The target is a YdhG-like domain-containing protein from Anaerorhabdus furcosa, or possibly one domain of it. The binding site spans several strands and their neighboring loops, mixing aromatic and charged side chains.

Target sequence: MHTVDHYLESLKGIRKNRLEEVVDYIRTKYPHVEESCSLSPKWNYPTFKTGDNYVALASVKNYISIHFGRYGATKIIGERNPKIQTKVGCVNIKDKDEWPIEDIQKAIDFTLR

The binder is a 125-residue nanobody, numbered sequentially rather than by an antibody scheme.

Starting sequence: QVQLQESGGGLVQAGGSLRLSCAASGRTSDIYQMGWFRQAPGKEREFVATISWSGGSTYYTDSVKGRFTISRDNAKNTVYLQMNSLKPDDTAVYYCAAFVMTENEDGDPDEEPYWGQGTQVTVSS

Predicted complex (target, then binder):
Amino acid sequence: MHTVDHYLESLKGIRKNRLEEVVDYIRTKYPHVEESCSLSPKWNYPTFKTGDNYVALASVKNYISIHFGRYGATKIIGERNPKIQTKVGCVNIKDKDEWPIEDIQKAIDFTLR
Amino acid sequence: QVQLQESGGGLVQAGGSLRLSCAASGRTSDIYQMGWFRQAPGKEREFVATISWSGGSTYYTDSVKGRFTISRDNAKNTVYLQMNSLKPDDTAVYYCAAFVMTENEDGDPDEEPYWGQGTQVTVSS
């Protein structure tokens, strides 16, 4: 069984701290969203869904990747954080990057509200 | 890879309607959003509308809201853009886009956009 809590327990250090902060925010503000560790059959990462909109959180080799299933969410982060790699549907945040928690929270609100 | 084929563009008088279609083929199982963008001569490509892969969530740029409707036929892997109350300012090449989850060299999740070749929409006054 793959749960969000099990995924977080497998992490260490800055990756764990950063992802726990995001998960706590989502759980507190959006307690009714569907929570799983199945973005797709291929991707076993924490996923928070409301309808077709979702936020998924992945700690991968070189960065934390946050995926947003709503167009425009990554621009909220990228506009104020030009050093963070932003794509149409995801942001990739390295350990050395400053952690823009306020802008991450705004992008989550845009996606899940 | 994903291939996108647009159709339905053309010349129409102001106030008229057109329906654009975009058929996706190839490796479509990893598409998570599709959409329409447009580019008028001398301008940057701009967002028009997107729809989630399941067809529930739609988003529109302000200038087309209430006039354009994006929809999807899951059985045909096709998205549509119904364009009503067309204005000369809607004249552009319209591009279909598909946003695909993919893997980088390390096998980590990433994203890749795919674009159609575009279809011309011309709205005469």
């Amino acid at each position: 069984m793959h749960t969000v809590d099990h995924y977080l327990e497998s992490l260490k250090g800055i990756r764990k701290n950063r992802l726990e902060e995001v998960v706590d925010y989502i759980r507190t503000k959006y307690p009714h969203v569907e929570e799983s560790c199945s973005l797709s059959p291929k991707w076993n990462y924490p996923t928070f869904k409301t309808g077709d909109n979702y936020v998924a959180l992945a700690s991968v080799k070189n960065y934390i990747s946050i995926h947003f299933g709503r167009y425009g969410a990554t621009k909220i982060i990228g506009e104020r954080n030009p050093k963070i790699q932003t794509k149409v549907g995801c942001v990739n945040i390295k350990d050395k990057d400053e952690w823009p928690i306020e802008d991450i929270q705004k992008a989550i609100d845009f996606t899940l509200r | 890879q994903v291939q996108l084929q647009e159709s339905g563009g053309g010349l129409v008088q102001a106030g008229g309607s057109l329906r654009l279609s975009c058929a996706a083929s190839g490796r479509t199982s990893d598409i998570y959003q599709m959409g329409w963008f447009r580019q008028a001569p001398g301008k940057e490509r701009e967002f028009v509308a997107t729809i989630s892969w399941s067809g529930g969530s739609t988003y529109y740029t302000d200038s087309v809201k209430g006039r354009f409707t994006i929809s999807r036929d899951n059985a045909k892997n096709t998205v549509y853009l119904q364009m009503n109350s067309l204005k000369p300012d809607d004249t552009a090449v319209y591009y279909c886009a598909a946003f695909v989850m993919t893997e980088n060299e390390d096998g980590d999740p990433d994203e890749e956009p795919y674009w159609g070749q575009g279809t011309q929409v011309t709205v005469s006054s």

All structures and binding outcomes here come from computation, not experiment. Each mutant is built on and compared with the reference, the best design so far. Residues are the binder's unless marked as the target's.

Problem: What does Y32E+S52R+P113A, spread over all three CDRs, do to the starting design?

Solution: It far outperforms the start in silico and becomes the reference. In CDR2, S52 hydrogen-bonded to target D52, whereas the longer R52 bonds to the backbone of target D52 and G69 and lies against target N53. E32, like the tyrosine before it, only grazes the target, and A113 brushes target V88. Arginine's reach is a plausible contributor, but this mutant cannot apportion credit.

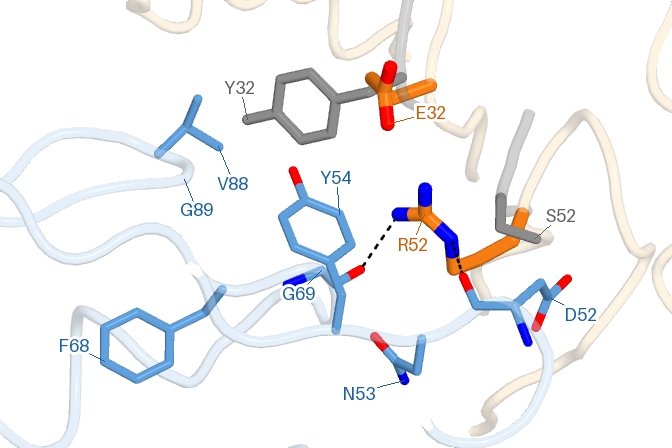
S52R and Y32E near target D52, N53, Y54 and G69, with old side chains gray, new ones orange and target residues blue. The close-ups each come from a single predicted structure, whose polar contacts are dashed; the text follows the consensus of the predictions, so the two can differ.

Problem: How does E32Y+R52S+E111F compare?

Solution: This combination is computed to be unfavorable. Y32 meets target G69, and in CDR3, F111 extends the glutamate's contact with target G89 to H67 and C90. S52, however, merely rests against target D52. The added aromatic contacts apparently do not make up for arginine's lost hydrogen bonds.

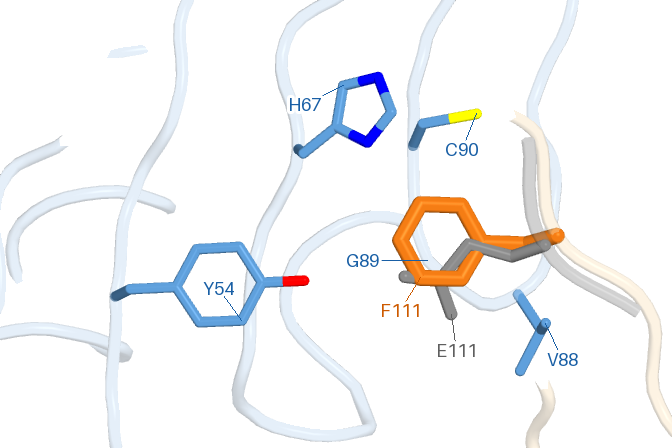
E111F beside target H67, G89 and C90.

Problem: What about R52S alone?

Solution: It underperforms in silico by a wide margin. Serine hydrogen-bonds to target D52 but reaches neither N53 nor G69, and F99 loses touch with target Y71. This isolates the value of R52, probably as a bridge between two target loops.

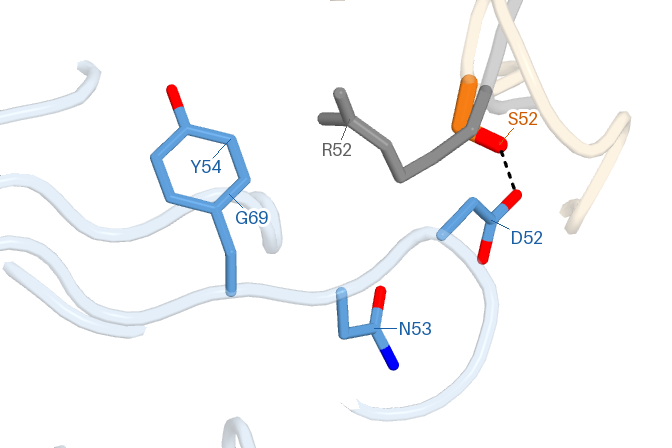
R52S with target D52, N53 and G69.

Problem: What happens with G55Y in CDR2?

Solution: The change is computed to be strongly unfavorable. The glycine backbone hydrogen-bonded to target D52. Tyrosine leans on that residue instead, while G56 loses its own bond to it and T50 parts from target Y71. The turn likely needs glycine's small size or backbone freedom.

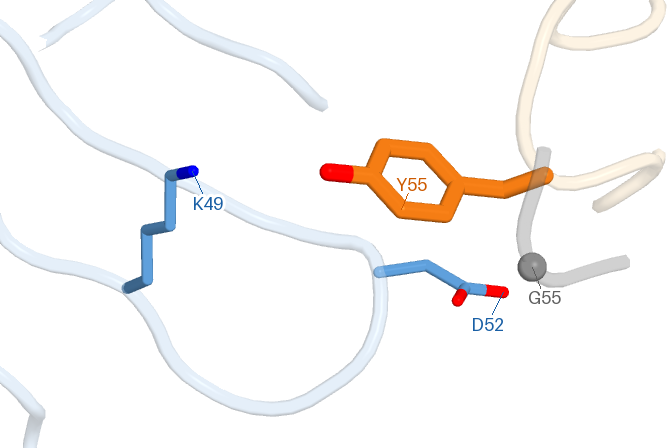
G55Y near target K49 and D52.

Problem: How does CDR3 take E103R+E111G?

Solution: The pair underperforms in silico. E103 formed a salt bridge with target K42; R103 bonds to that lysine's backbone and stays against target W43, but brings like charges together. G111 gives up the contact with target G89. Either change could be responsible.

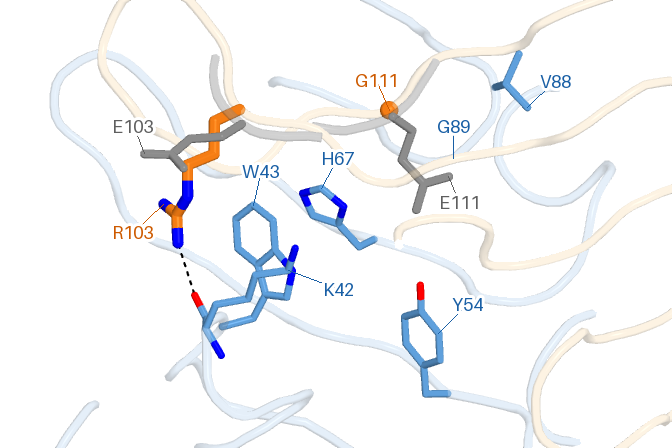
E103R and E111G with target K42, W43 and G89.

Problem: What is the effect of Y59F, which removes a hydroxyl from CDR2?

Solution: It is computed to be highly unfavorable. The ring still lies against target R70, but the hydrogen bond to target N53 is gone, as are those from Q33 to target G69 and G55 to target D52. The hydroxyl seems to help seat the surrounding interface.

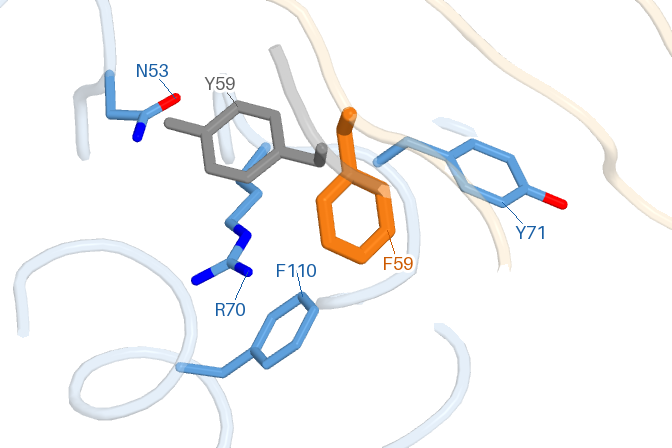
Y59F beside target N53, R70 and Y71.

Problem: Where does G56H+S57D+G107S land?

Solution: It badly underperforms in silico. In the reference, G56 and S57 hydrogen-bond to target D52, and the backbone of G107 in CDR3 bonds to target W43. The mutant cannot be placed reliably, so its contacts are unknown. Replacing glycines and putting an acid beside target D52 are both plausible liabilities.

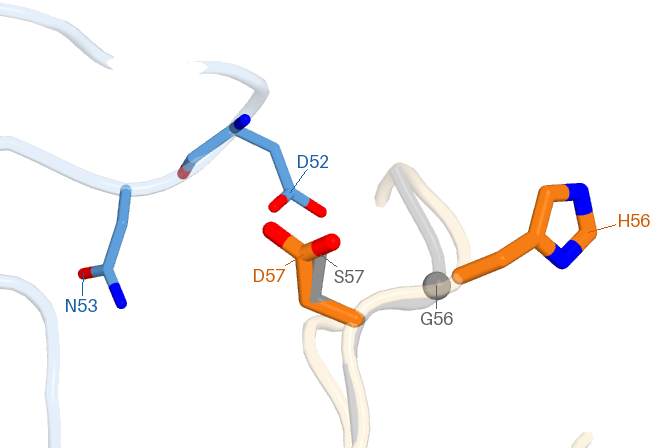
G56H and S57D near target D52 and N53, with the mutant laid onto the earlier design's pose.

Problem: And G55D+Y59R+D108P?

Solution: This set is computed to be very unfavorable, with no dependable binding geometry. It replaces G55 and Y59, each already sensitive on its own, along with a CDR3 aspartate that rested on target V60. The CDR2 changes might suffice to explain the result, leaving proline's effect unknown.

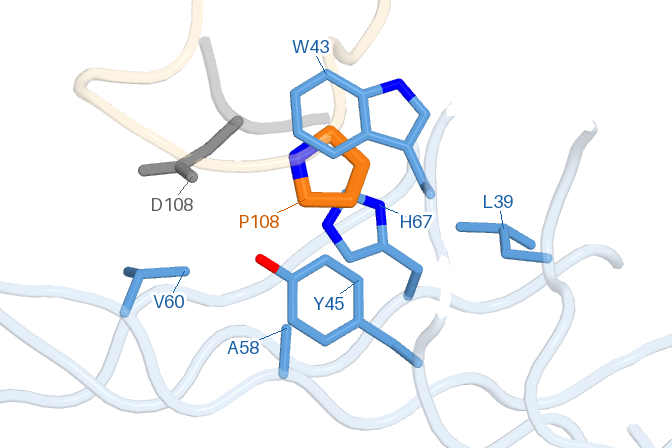
D108P near target W43, Y45 and V60.

Problem: What does D110G do in CDR3?

Solution: It sharply underperforms in silico. D110 lay against target K87 and formed a salt bridge with it, while glycine only skims target W43. Losing the charge pair is the simplest explanation, though a looser loop may contribute.

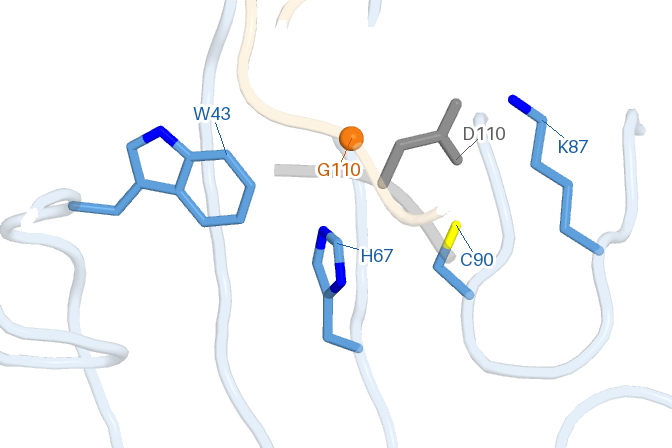
D110G with target W43 and K87.

Problem: How does F99R+E111F+A113I, all in CDR3, fare?

Solution: The trio is computed to be strongly unfavorable, and its pose is too uncertain to read. F99 sat against target Y71 and V88, E111 touched target G89, and A113 was just within reach of target V88. A charge in phenylalanine's hydrophobic niche is one suspect; crowding by the other two is another.

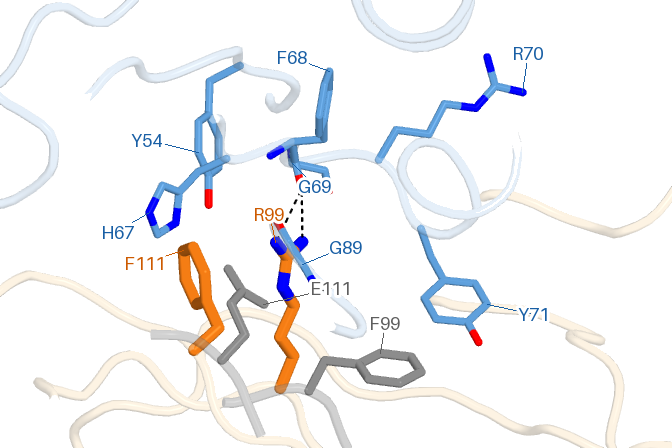
F99R and E111F near target H67, Y71 and G89.

Problem: What comes of lengthening a CDR3 acid with D108E?

Solution: The change is computed to be roughly neutral, and the reference stays. Either acid rests on target V60, suggesting room for the extra methylene. N104 loses its hydrogen bond to target Y63 without evident cost.

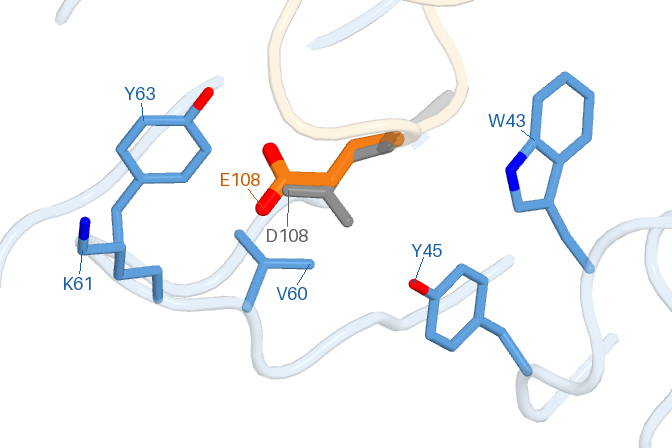
D108E near target V60, K61 and Y63.

Problem: What does Q33E+R52S give?

Solution: It heavily underperforms in silico. In CDR1, Q33 hydrogen-bonded to the backbone of target G69, whereas E33 makes only glancing contact with target G69, R70 and Y71. S52 again engages just target D52. Since R52S was very costly alone, this says little about Q33E.

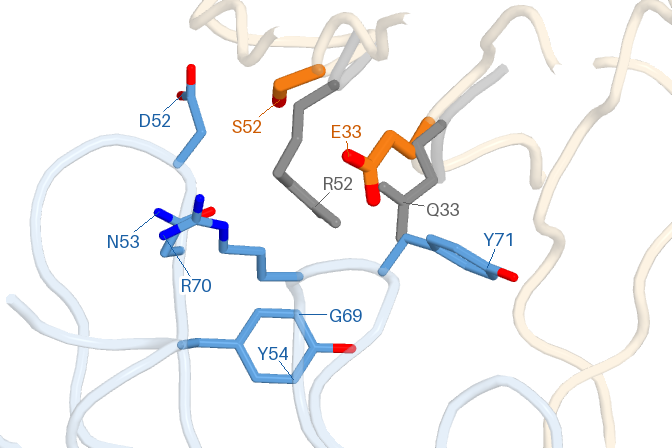
Q33E and R52S with target D52, G69, R70 and Y71.

Problem: How about R52Q+T102P?

Solution: The pair is computed to be highly unfavorable and yields no trustworthy pose. Glutamine is shorter than arginine and uncharged, so it may fail to span target D52 and G69. T102 hardly touched target W43, but proline could reshape CDR3, so the cause remains open.

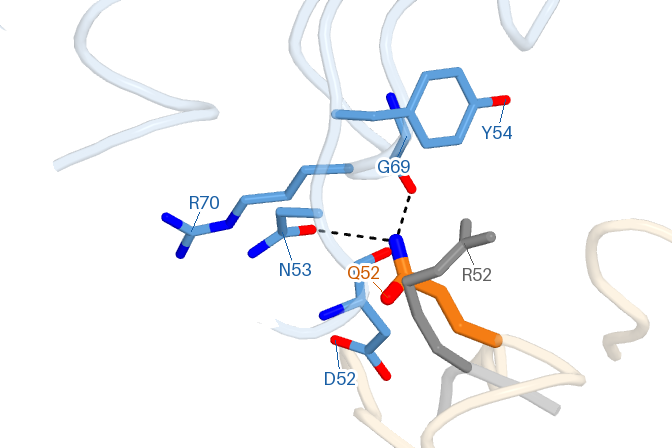
R52Q near target D52, N53 and G69.

Problem: What does Q33E do by itself?

Solution: It outperforms the reference in silico and takes its place. With R52 present, E33 trades glutamine's bond to target G69 for one to the backbone of target Y71, and nestles against that tyrosine. E32 also settles on target Y54, and E111 bonds to target H67. The same glutamate engaged poorly alongside S52, so its fit appears to depend on its neighbors.

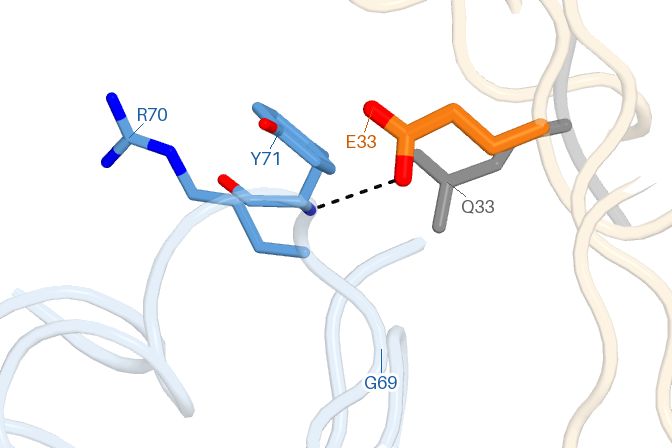
Q33E beside target G69, R70 and Y71.

Problem: What follows from N104D in CDR3?

Solution: It is computed to be unfavorable. Asparagine hydrogen-bonded to target Y63, which aspartate scarcely reaches, and E111 loses its close fit against target H67. The Y63 bond vanished harmlessly with D108E, so its loss may not be the whole story; extra charge in an already acidic loop could matter.

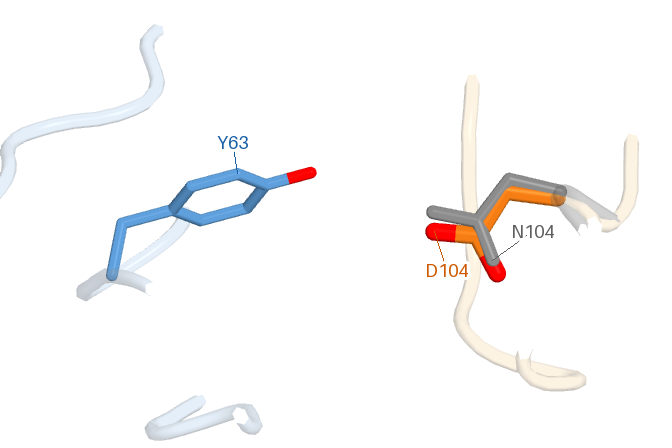
N104D next to target Y63.

Problem: How does M101L+E111S in CDR3 compare?

Solution: It outperforms in silico and becomes the reference. L101 keeps methionine's hydrophobic contacts with target L39 and W43. S111 gives up glutamate's contacts with target H67, but hydrogen-bonds to the backbone of target G89 and stays against G89 and C90. A compact polar residue may suit this spot, although neither mutation was tried alone.

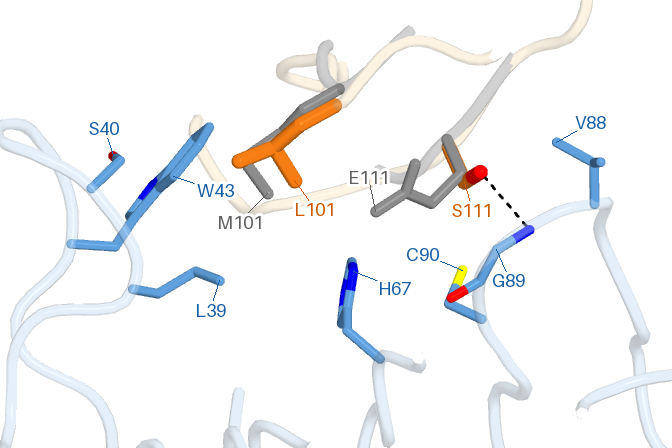
M101L and E111S with target L39, W43, H67, G89 and C90.

That design, Y32E+Q33E+S52R+M101L+E111S+P113A, is the best overall. It far outperforms the start in silico, and its interface is predicted with confidence.

Final sequence: QVQLQESGGGLVQAGGSLRLSCAASGRTSDIEEMGWFRQAPGKEREFVATIRWSGGSTYYTDSVKGRFTISRDNAKNTVYLQMNSLKPDDTAVYYCAAFVLTENEDGDPDSEAYWGQGTQVTVSS

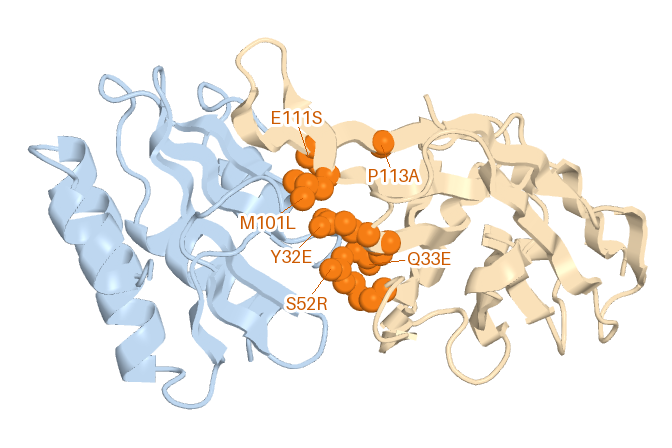
The final complex, with the target pale blue, the binder pale orange and side chains that differ from the start as orange spheres.

So what does this target want? The predictions favor a CDR2 that grips target D52 and N53: arginine at 52 reaching across to target G69, glycine at 55, and tyrosine at 59 with its hydroxyl intact. G56 and S57 add hydrogen bonds to target D52. With R52 in place, glutamate is favored at 33, where it joins F37, F47, T50 and F99 around target Y71.

In CDR3, the models favor aspartate at 110 for target K87, neutral asparagine at 104, and either acid at 108. Less certain, because they were never changed singly, are glutamate at 103 for target K42, leucine at 101 against target L39 and W43, and serine at 111 beside target G89.

The predictions argue against shortening R52, adding bulk at 55, removing the Y59 hydroxyl, stripping the acid from 110 or adding one at 104.